# Affinity Maturation of a Minibinder against a Methyltransferase

The target is a SAM-dependent methyltransferase from Nocardiopsaceae.

Target sequence: MSRFTSPPFLRQAGGKHVRAHPPPAVDLTRPSVARLHSFHLKGKDHFEADRDLAGRAERAAPGFQDLVLGERAFLQRAVRHLCADLGIRQFIQFGAGLPAPGDPHEIAHESDPRARVVYATDDPVVLTHHLALLRDRRTTTAVRASLTRPDRLLDSSETRSFLDLDEPVGLLLAGAVTHTSDADHPAEHIAALRDALAPGSHMVLSHYCRPDSAVFPKDAARAEQLEQVFAERLRSGRWRSRRAILDFFEGWRVAEPGVIEVQRWRTLPVAPPVPGCYQMPQRNRRLLIGGVAGI

Starting binder, 79 residues: EEEEEEEKEELQKLLKEAMEFLKPRSKDALDFIKQLEELAKATNNPRVLRDLRGFVKSIVIRAMKRFGAYDLAERFRRR

Predicted starting complex, target first:
């Protein structure tokens, strides 16, 4: 897949030509993934639309919050593994959320305070929080990009000056693929990232899962109800089959213990509490799987 | 109705103070806050205004802490 560059886009404002970067737009009437997650993480960055979605998800399948917290904890355990055990010192997170304690760079800095993280997002609220309102850090940056155009991230001057793509990268896809439709061809973009990253790079991927209805009919029904709520209110969010999720790992070497329920993935003791120690209640464990895989 | 008008007025005061703080410090943050000001002017919906107030406070407190204005951030938090 060849490198892509988008043409600059030009906008007139007040009789003058304005080039390149239109101002970020905020739409408070539609929910966003990042603000929904902020609500469940007890943050303050959410609006009525986000809270309404959260309420509808809870009514459709009690304990939706378990998936948000469980996925965050899995990401924290996986980043720690990549840093401490595999020596990875640079990371790209697609679908980055609003800044929160225990974010990937904080976990990576437990092992190496110079570890670098690029937070990639097309959510203007998230982008603004990382770039304009929070402390400029030598070890973190944010780039306007989505998983559907990984070339825009990899070819950006911000990424190229900030990361060394000839060295291993931790690719963080905790939830980003969940919100990428089949029509956007997420497997192709993951494969393009695989082919562009250096040997020794690892992918961390988690995804909402629809269990086999013949074996787990209650869990499959919960997944279907959640997917319907998200389709209606957010217009994204897939609870994919285990088989479809495994296809995203094609061409990667999946590390032990495999692509499994995230609650069972290298679980930490509850005490003392550290990032990653959250324990999912039993009822939703089958609805969220993930794994780590190298190249 | 009178309570709704007071909430809108207090939000406009918060936005004005935020913009004065950000103007010499961050053009991108100023532009973002200006976007929120336009949204606040465009609505009388008390739920939207309340959400905007909380959102503005969260952003401004973070910005004040970023630029070392901790006393201002604490006073802003109490409003």
């Amino acid at each position: 897949m060849s490198r892509f560059t988008s043409p600059p886009f030009l906008r007139q404002a007040g009789g003058k030509h304005v080039r390149a970067h239109p101002p970020p737009a905020v739409d408070l009437t539609r929910p966003s993934v990042a603000r929904l997650h902020s609500f469940h993480l007890k943050g303050k960055d959410h609006f009525e639309a986000d809270r309404d979605l959260a309420g509808r998800a809870e009514r459709a399948a009690p304990g939706f919050q378990d998936l948000v917290l469980g996925e965050r904890a899995f990401l924290q355990r996986a980043v720690r593994h990549l840093c401490a055990d595999l020596g990875i010192r640079q990371f790209i997170q697609f679908g980055a959320g609003l800044p929160a304690p225990g974010d990937p760079h904080e976990i990576a800095h437990e092992s190496d305070p110079r570890a670098r993280v690029v937070y990639a997002t097309d959510d203007p609220v998230v982008l603004t929080h990382h770039l304009a309102l929070l402390r400029d850090r030598r070890t973190t940056t944010a780039v306007r990009a989505s998983l559907t155009r990984p070339d825009r991230l990899l070819d950006s001057s911000e990424t190229r000056s900030f990361l060394d793509l000839d060295e291993p990268v931790g690719l963080l896809l905790a939830g980003a693929v969940t919100h990428t439709s089949d029509a956007d061809h997420p497997a192709e973009h993951i494969a393009a990232l695989r082919d562009a990253l250096a040997p020794g790079s690892h992918m961390v991927l988690s995804h909402y899962c629809r269990p086999d209805s013949a074996v787990f009919p209650k869990d499959a029904a919960r997944a279907e109800q959640l997917e319907q709520v998200f389709a209606e209110r957010l217009r994204s969010g897939r609870w994919r089959s285990r088989r479809a999720i495994l296809d995203f790992f094609e061409g990667w070497r999946v590390a032990e213990p495999g692509v499994i329920e995230v609650q069972r993935w290298r679980t930490l003791p509850v005490a003392p509490p550290v990032p990653g120690c959250y324990q999912m209640p039993q009822r939703n464990r089958r609805l969220l799987i993930g794994g780590v895989a190298g190249i | 109705e009178e309570e709704e008008e007071e909430e809108k007025e207090e939000l406009q005061k918060l936005l004005k103070e935020a913009m004065e703080f950000l103007k010499p410090r961050s053009k991108d943050a100023l532009d973002f806050i200006k976007q929120l000001e336009e949204l606040a002017k465009a609505t009388n919906n008390p739920r939207v205004l309340r959400d905007l107030r909380g959102f503005v406070k969260s952003i401004v407190i973070r910005a004040m802490k970023r630029f070392g204005a901790y006393d201002l951030a604490e006073r802003f938090r109490r409003r």

All structures and binding effects described here are computed by a prediction model, not measured, and real binding may differ.

## Late in helix 3

The first mutant, I61G/R66K, changed two binder residues in helix 3. Ile61 had no steady contact with the target, while Arg66 only grazed the target's 131–136 stretch. The mutant came out about level with the starting design in the prediction, so neither substitution was kept. Lys66 did settle against target Leu133, Leu134 and Arg135, with a hydrogen bond to the backbone of Leu133. Whatever this added was perhaps too small to register, or was offset by the glycine, which tends to loosen a helix.

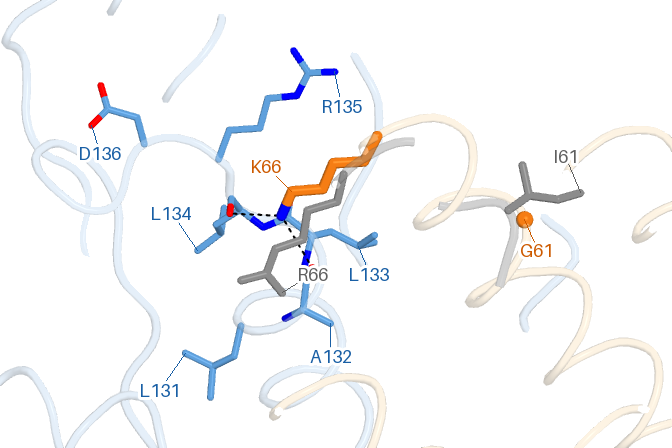
Close-up of I61G/R66K, with the old side chains in gray, the new ones in orange and target residues Leu131 to Asp136 in blue. The close-ups each come from a single predicted structure, whose polar contacts are dashed; the text follows the consensus of the predictions, so the two can differ.

The next mutant, D28E/R66K, paired the same lysine substitution with one at the start of binder helix 2. Asp28 had lightly touched target Ala132, and Arg66 was again the loosely placed residue described above. This pair was predicted to boost binding and became the running best, carrying Glu28 and Lys66 forward. Glu28 now packed on target Leu131, while Lys66 hydrogen-bonded to the backbone of Ala132 and Leu134 and lay along Leu133, despite sitting near the like-charged Arg137. Glutamate's extra length may have helped it reach Leu131, but the gain belongs to the pair.

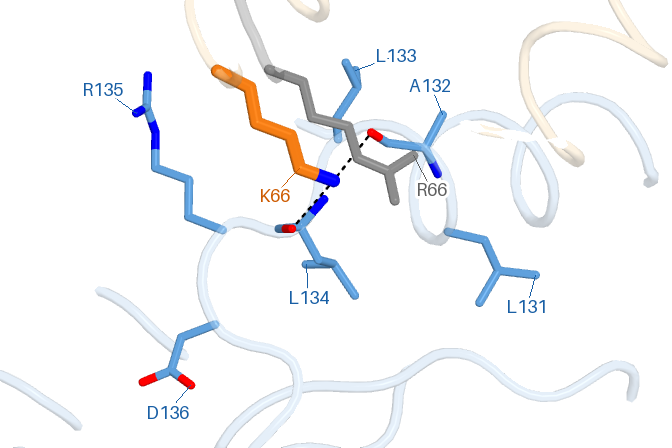
Close-up of R66K from the D28E/R66K mutant, with target residues Leu131 to Asp136.

## The middle of helix 3

D51G/I59V altered two helix 3 positions. Binder Asp51 formed a salt bridge with target Arg51, hydrogen-bonded to the backbone of Glu48 and packed on Phe47; binder Ile59 lay against target His129. The mutant fell far behind in the prediction, with no binding pose the model could settle on. Glycine cannot supply the negative charge that faced Arg51, a likely part of the loss, though the valine's share cannot be separated here.

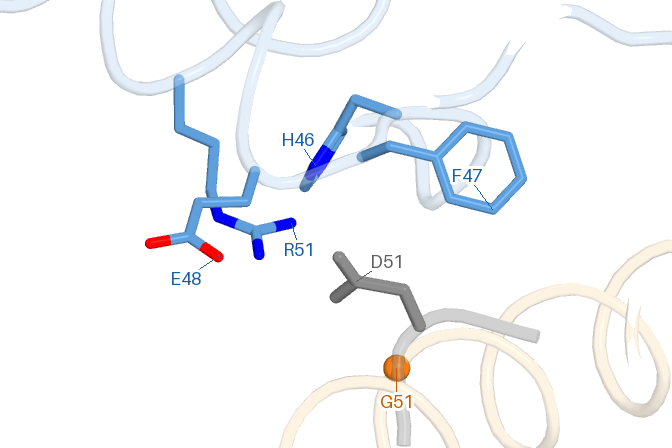
Close-up of D51G laid onto the earlier design's pose, with target residues His46, Phe47, Glu48 and Arg51.

I59E then tested position 59 alone, replacing the oily side chain beside target His129 with an acidic one. Binding was predicted to diminish sharply, and again no reliable pose emerged. A charged group was probably a poor substitute for an oily one at this packed position.

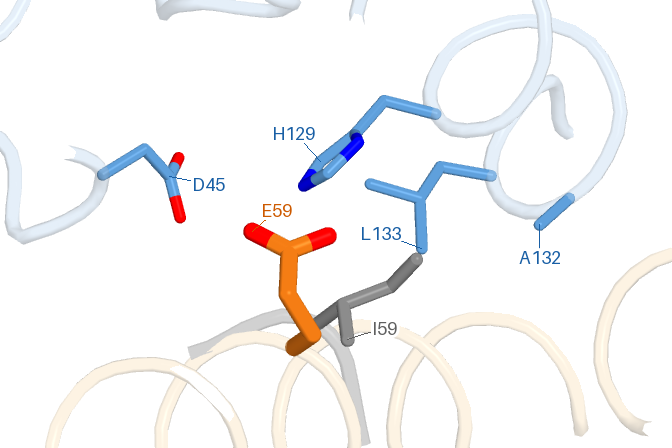
Close-up of I59E laid onto the earlier design's pose, with target residues Asp45, His129, Ala132 and Leu133.

## The start of helix 2

E28M replaced the binder glutamate that packed on target Leu131 with a methionine, similar in length but uncharged. The mutant came out behind the running best, even though Met28 touched more of the target: Thr128 and Ala132 as well as Leu131. Elsewhere, binder Phe55 lost its contact with target Arg35, while Lys66 gained one with Ala132. These contacts do not clearly explain the result; added packing did not bring a predicted gain.

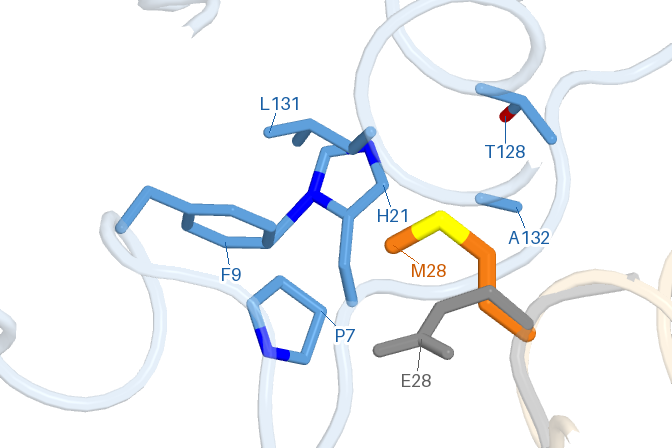
Close-up of E28M, with the old binder laid onto the new pose and target residues Pro7, Phe9, His21, Thr128, Leu131 and Ala132.

## Around Asp45 and Phe47

S58Q lengthened a small polar side chain in helix 3. Binder Ser58 had hydrogen-bonded to target Asp45. The longer residue was predicted to diminish binding. Gln58 lay against target Lys44 instead, and the changes spread: Glu28 lost Leu131, and Lys66 lost its hydrogen bond to the backbone of Leu134, although Tyr70 gained one to Arg135. The extra bulk may have disturbed a close-fitting spot.

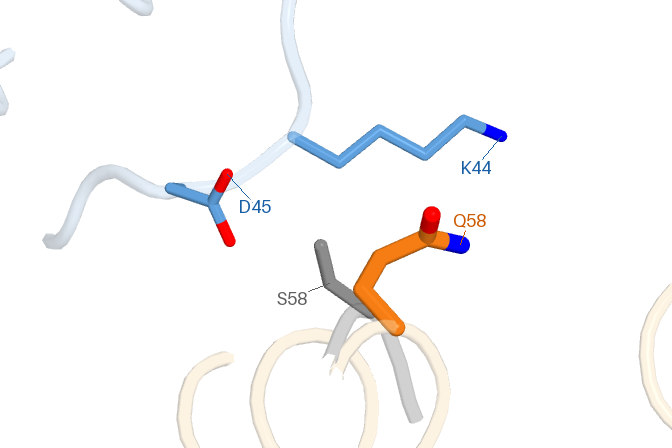
Close-up of S58Q, with target residues Lys44 and Asp45.

F55L swapped an aromatic ring for a smaller, branched side chain. Binder Phe55 had packed on target Arg35, Asp45, Phe47, Val125 and His129. In the prediction the mutant came out behind. Leu55 kept only Phe47 and Val125, and new contacts from Ser58 and Arg62 to His129 did not make up the difference. The likely reason is size: leucine covers less surface than phenylalanine.

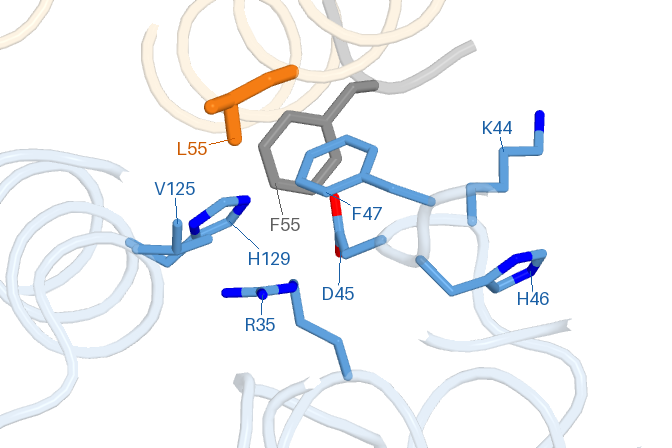
Close-up of F55L, with target residues Arg35, Lys44, Asp45, His46, Phe47, Val125 and His129.

L52E/K66H joined two distant helix 3 positions. Binder Leu52 packed on target Phe47, and Lys66 held the backbone of Ala132 and Leu134. The predicted loss was large, and the binder took up a different pose. There, Glu52 paired with target Arg19 and touched Thr128, while His66 lay on Pro8 and Phe9. Putting a charge where an oily residue met Phe47 may have destabilized the original arrangement, but the two substitutions cannot be told apart.

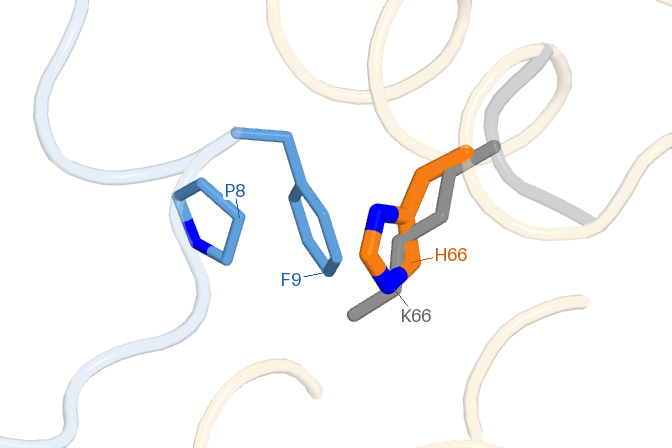
Close-up of K66H from the L52E/K66H mutant, with the old binder laid onto the new pose and target residues Pro8 and Phe9.

## The charged positions of helix 3

R47M removed a positive charge near the beginning of helix 3, where binder Arg47 formed a salt bridge with target Glu48. The mutant ranked about level with the running best, which stayed unchanged. Met47 made no steady contact with the target, so the lost salt bridge was probably not contributing much to the prediction.

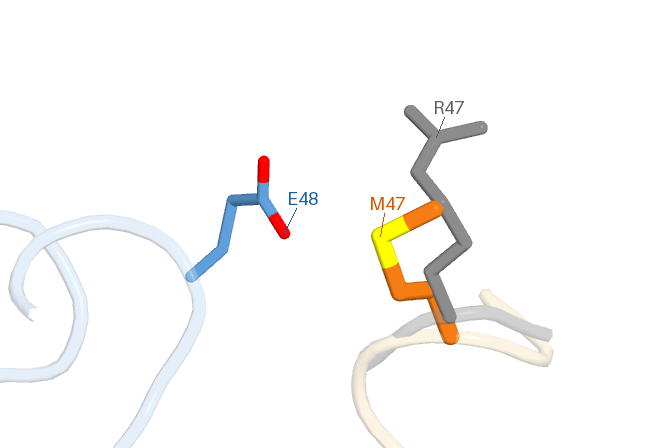
Close-up of R47M, with target residue Glu48.

K65R/K66R exchanged two neighboring lysines for arginines, preserving both charges. Binder Lys65 only brushed target Arg135, while Lys66 made the backbone hydrogen bonds to Ala132 and Leu134. Predicted binding diminished. Arg65 had no steady contact; Arg66 still packed on Leu133 near Arg137, but its hydrogen bonds were gone. Their loss is a plausible cause, as charge alone did not preserve them, though the substitutions came together.

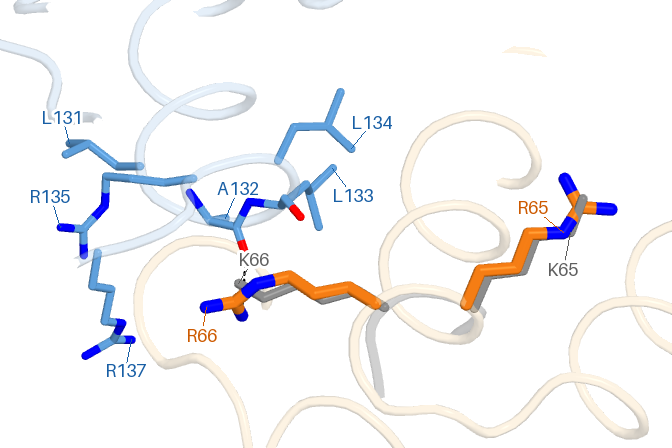
Close-up of K65R/K66R, with target residues Leu131, Ala132, Leu133, Leu134, Arg135 and Arg137.

D51S returned to the binder aspartate that paired with target Arg51, this time with no other change. Serine is smaller and polar but uncharged. The mutant came out far behind, without a dependable pose. Losing the negative charge opposite Arg51 is the likeliest reason, and here position 51 alone accounts for the drop.

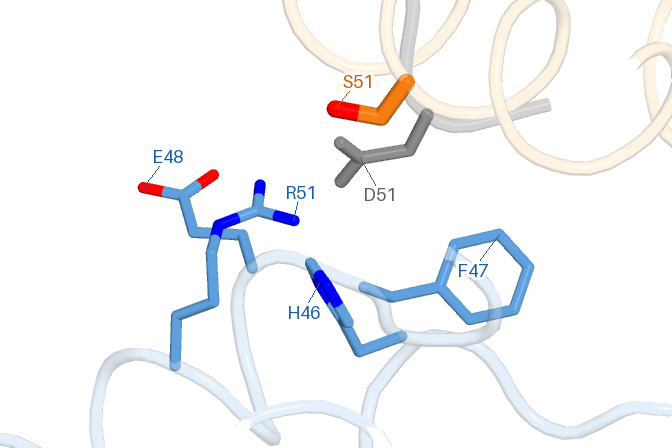
Close-up of D51S laid onto the earlier design's pose, with target residues His46, Phe47, Glu48 and Arg51.

R47Q revisited the salt bridge to target Glu48, replacing arginine with a polar, uncharged residue. This mutant was predicted to bind less well than the running best. Gln47 made only slight contact with target Glu48 and Arg51. Since methionine also gave up the salt bridge but held level, its loss cannot by itself explain the result, and the contacts offer no clear answer.

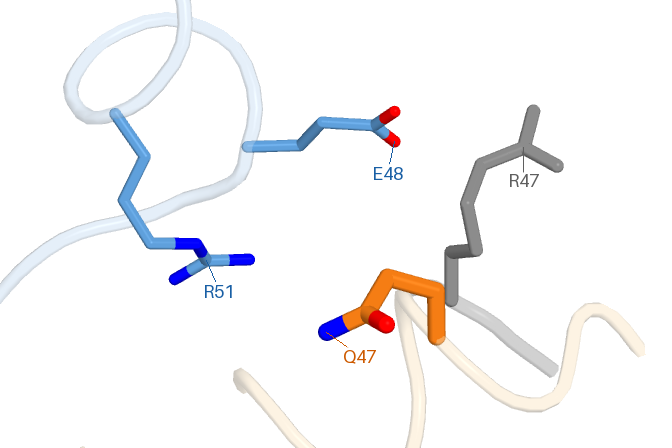
Close-up of R47Q, with target residues Glu48 and Arg51.

## Facing Ala132 and Leu133

A29R put a long, charged side chain in place of a tiny one in helix 2, where binder Ala29 lightly touched target Ala132. Predicted binding dropped steeply, and the model found no trustworthy pose. Arginine was probably too bulky for a position so close to the target.

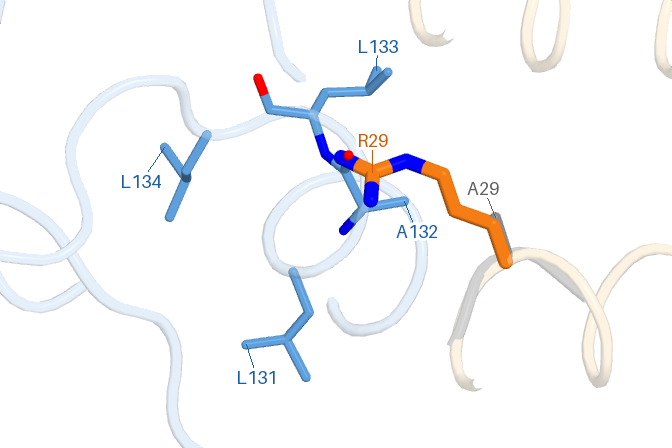
Close-up of A29R laid onto the earlier design's pose, with target residues Leu131 to Leu134.

I59F enlarged the oily binder residue that packed on target His129, replacing a branched side chain with an aromatic ring. It came out ahead in the prediction, and Phe59 joined the running best. The new side chain kept His129 and added Ala132 and Leu133, while neighboring Phe55 gave up Arg35 and Val125. The larger ring probably covered more of this surface, outweighing what Phe55 lost.

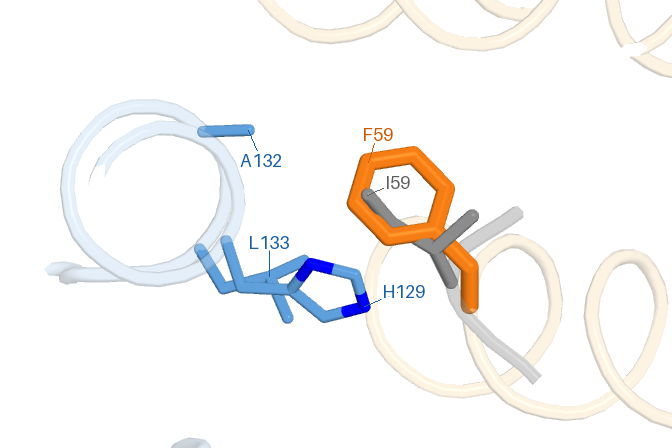
Close-up of I59F, with target residues His129, Ala132 and Leu133.

## Beside Asp45 and His129

R62M replaced a charged helix 3 residue with an uncharged one of similar reach. Binder Arg62 formed a salt bridge with target Asp45, hydrogen-bonded to the backbone of Pro99 and packed on Leu133. The mutant fell far behind in the prediction. Met62 kept only Leu133, and Lys66 lost both of its backbone hydrogen bonds. Methionine cannot pair with the acidic Asp45, which likely accounts for part of the drop.

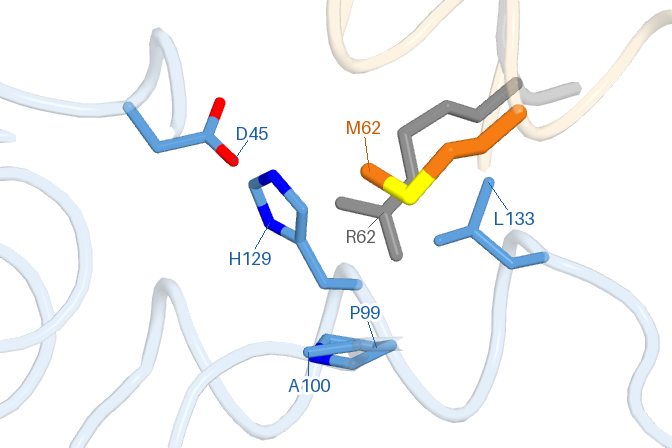
Close-up of R62M, with target residues Asp45, Pro99, Ala100, His129 and Leu133.

F55Y added a hydroxyl group to the binder ring that packed on target Asp45, Phe47 and His129. The mutant was predicted to boost binding and replaced the running best. Tyr55 kept those contacts, added His46 and formed a hydrogen bond to His129, while Ser58 lost its hydrogen bond to Asp45. Tyrosine likely helped by keeping the aromatic packing and adding a polar contact.

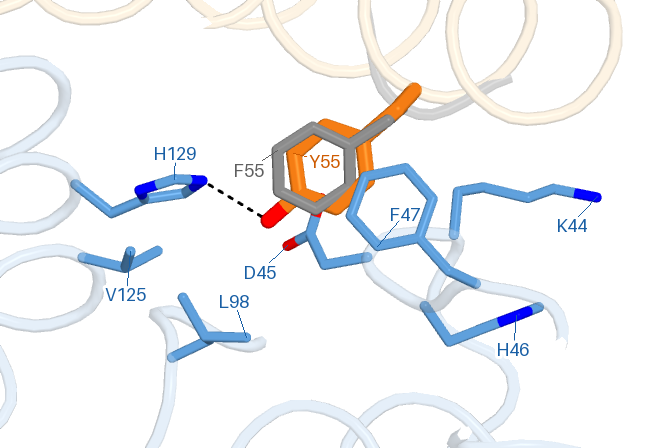
Close-up of F55Y, with target residues Lys44, Asp45, His46, Phe47, Leu98, Val125 and His129.

The overall best design therefore carried D28E, F55Y, I59F and R66K, and its predicted binding was far better than that of the starting design.

Final binder: EEEEEEEKEELQKLLKEAMEFLKPRSKEALDFIKQLEELAKATNNPRVLRDLRGYVKSFVIRAMKKFGAYDLAERFRRR

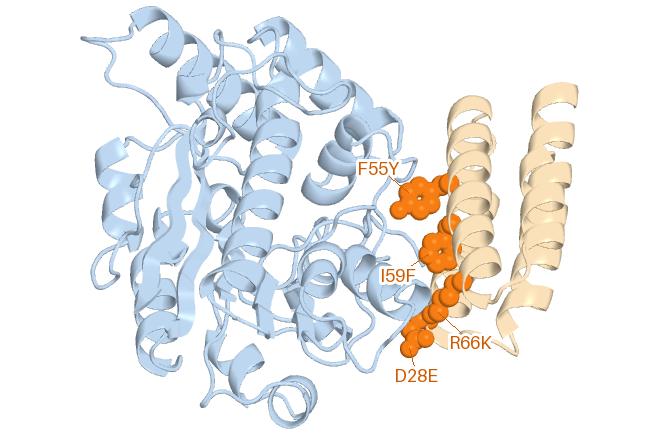
The whole final complex, with the target in pale blue, the binder in pale orange and the side chains that differ from the start as orange spheres.

## What this target wants from a binder

The predictions favor a helix 3 that combines aromatic packing with well-placed charges. At binder position 55, a ring suits target Phe47 and His129: tyrosine came out ahead of phenylalanine, and phenylalanine ahead of leucine. Position 59 favors a large oily side chain against His129, Ala132 and Leu133, and an acidic one should be avoided. Asp51, facing target Arg51, and Arg62, facing Asp45, both look hard to replace with uncharged residues.

Lysine looks best at position 66, where it can reach the backbone of Ala132 and Leu134, but every test there came with a second substitution. Leu52 likewise appears to suit Phe47, with the same caution. Ser58 is better left small than extended to glutamine. Position 47 is more forgiving: methionine held level, though glutamine did not.

On helix 2, glutamate is favored over methionine at position 28, while its advantage over aspartate was never isolated. Position 29 should not carry a bulky arginine. Phe32, Gln35 and Leu39 also line the modelled interface, around target residues Ala25, Val26, Leu28 and Thr128, but they were never varied, so their importance remains untested.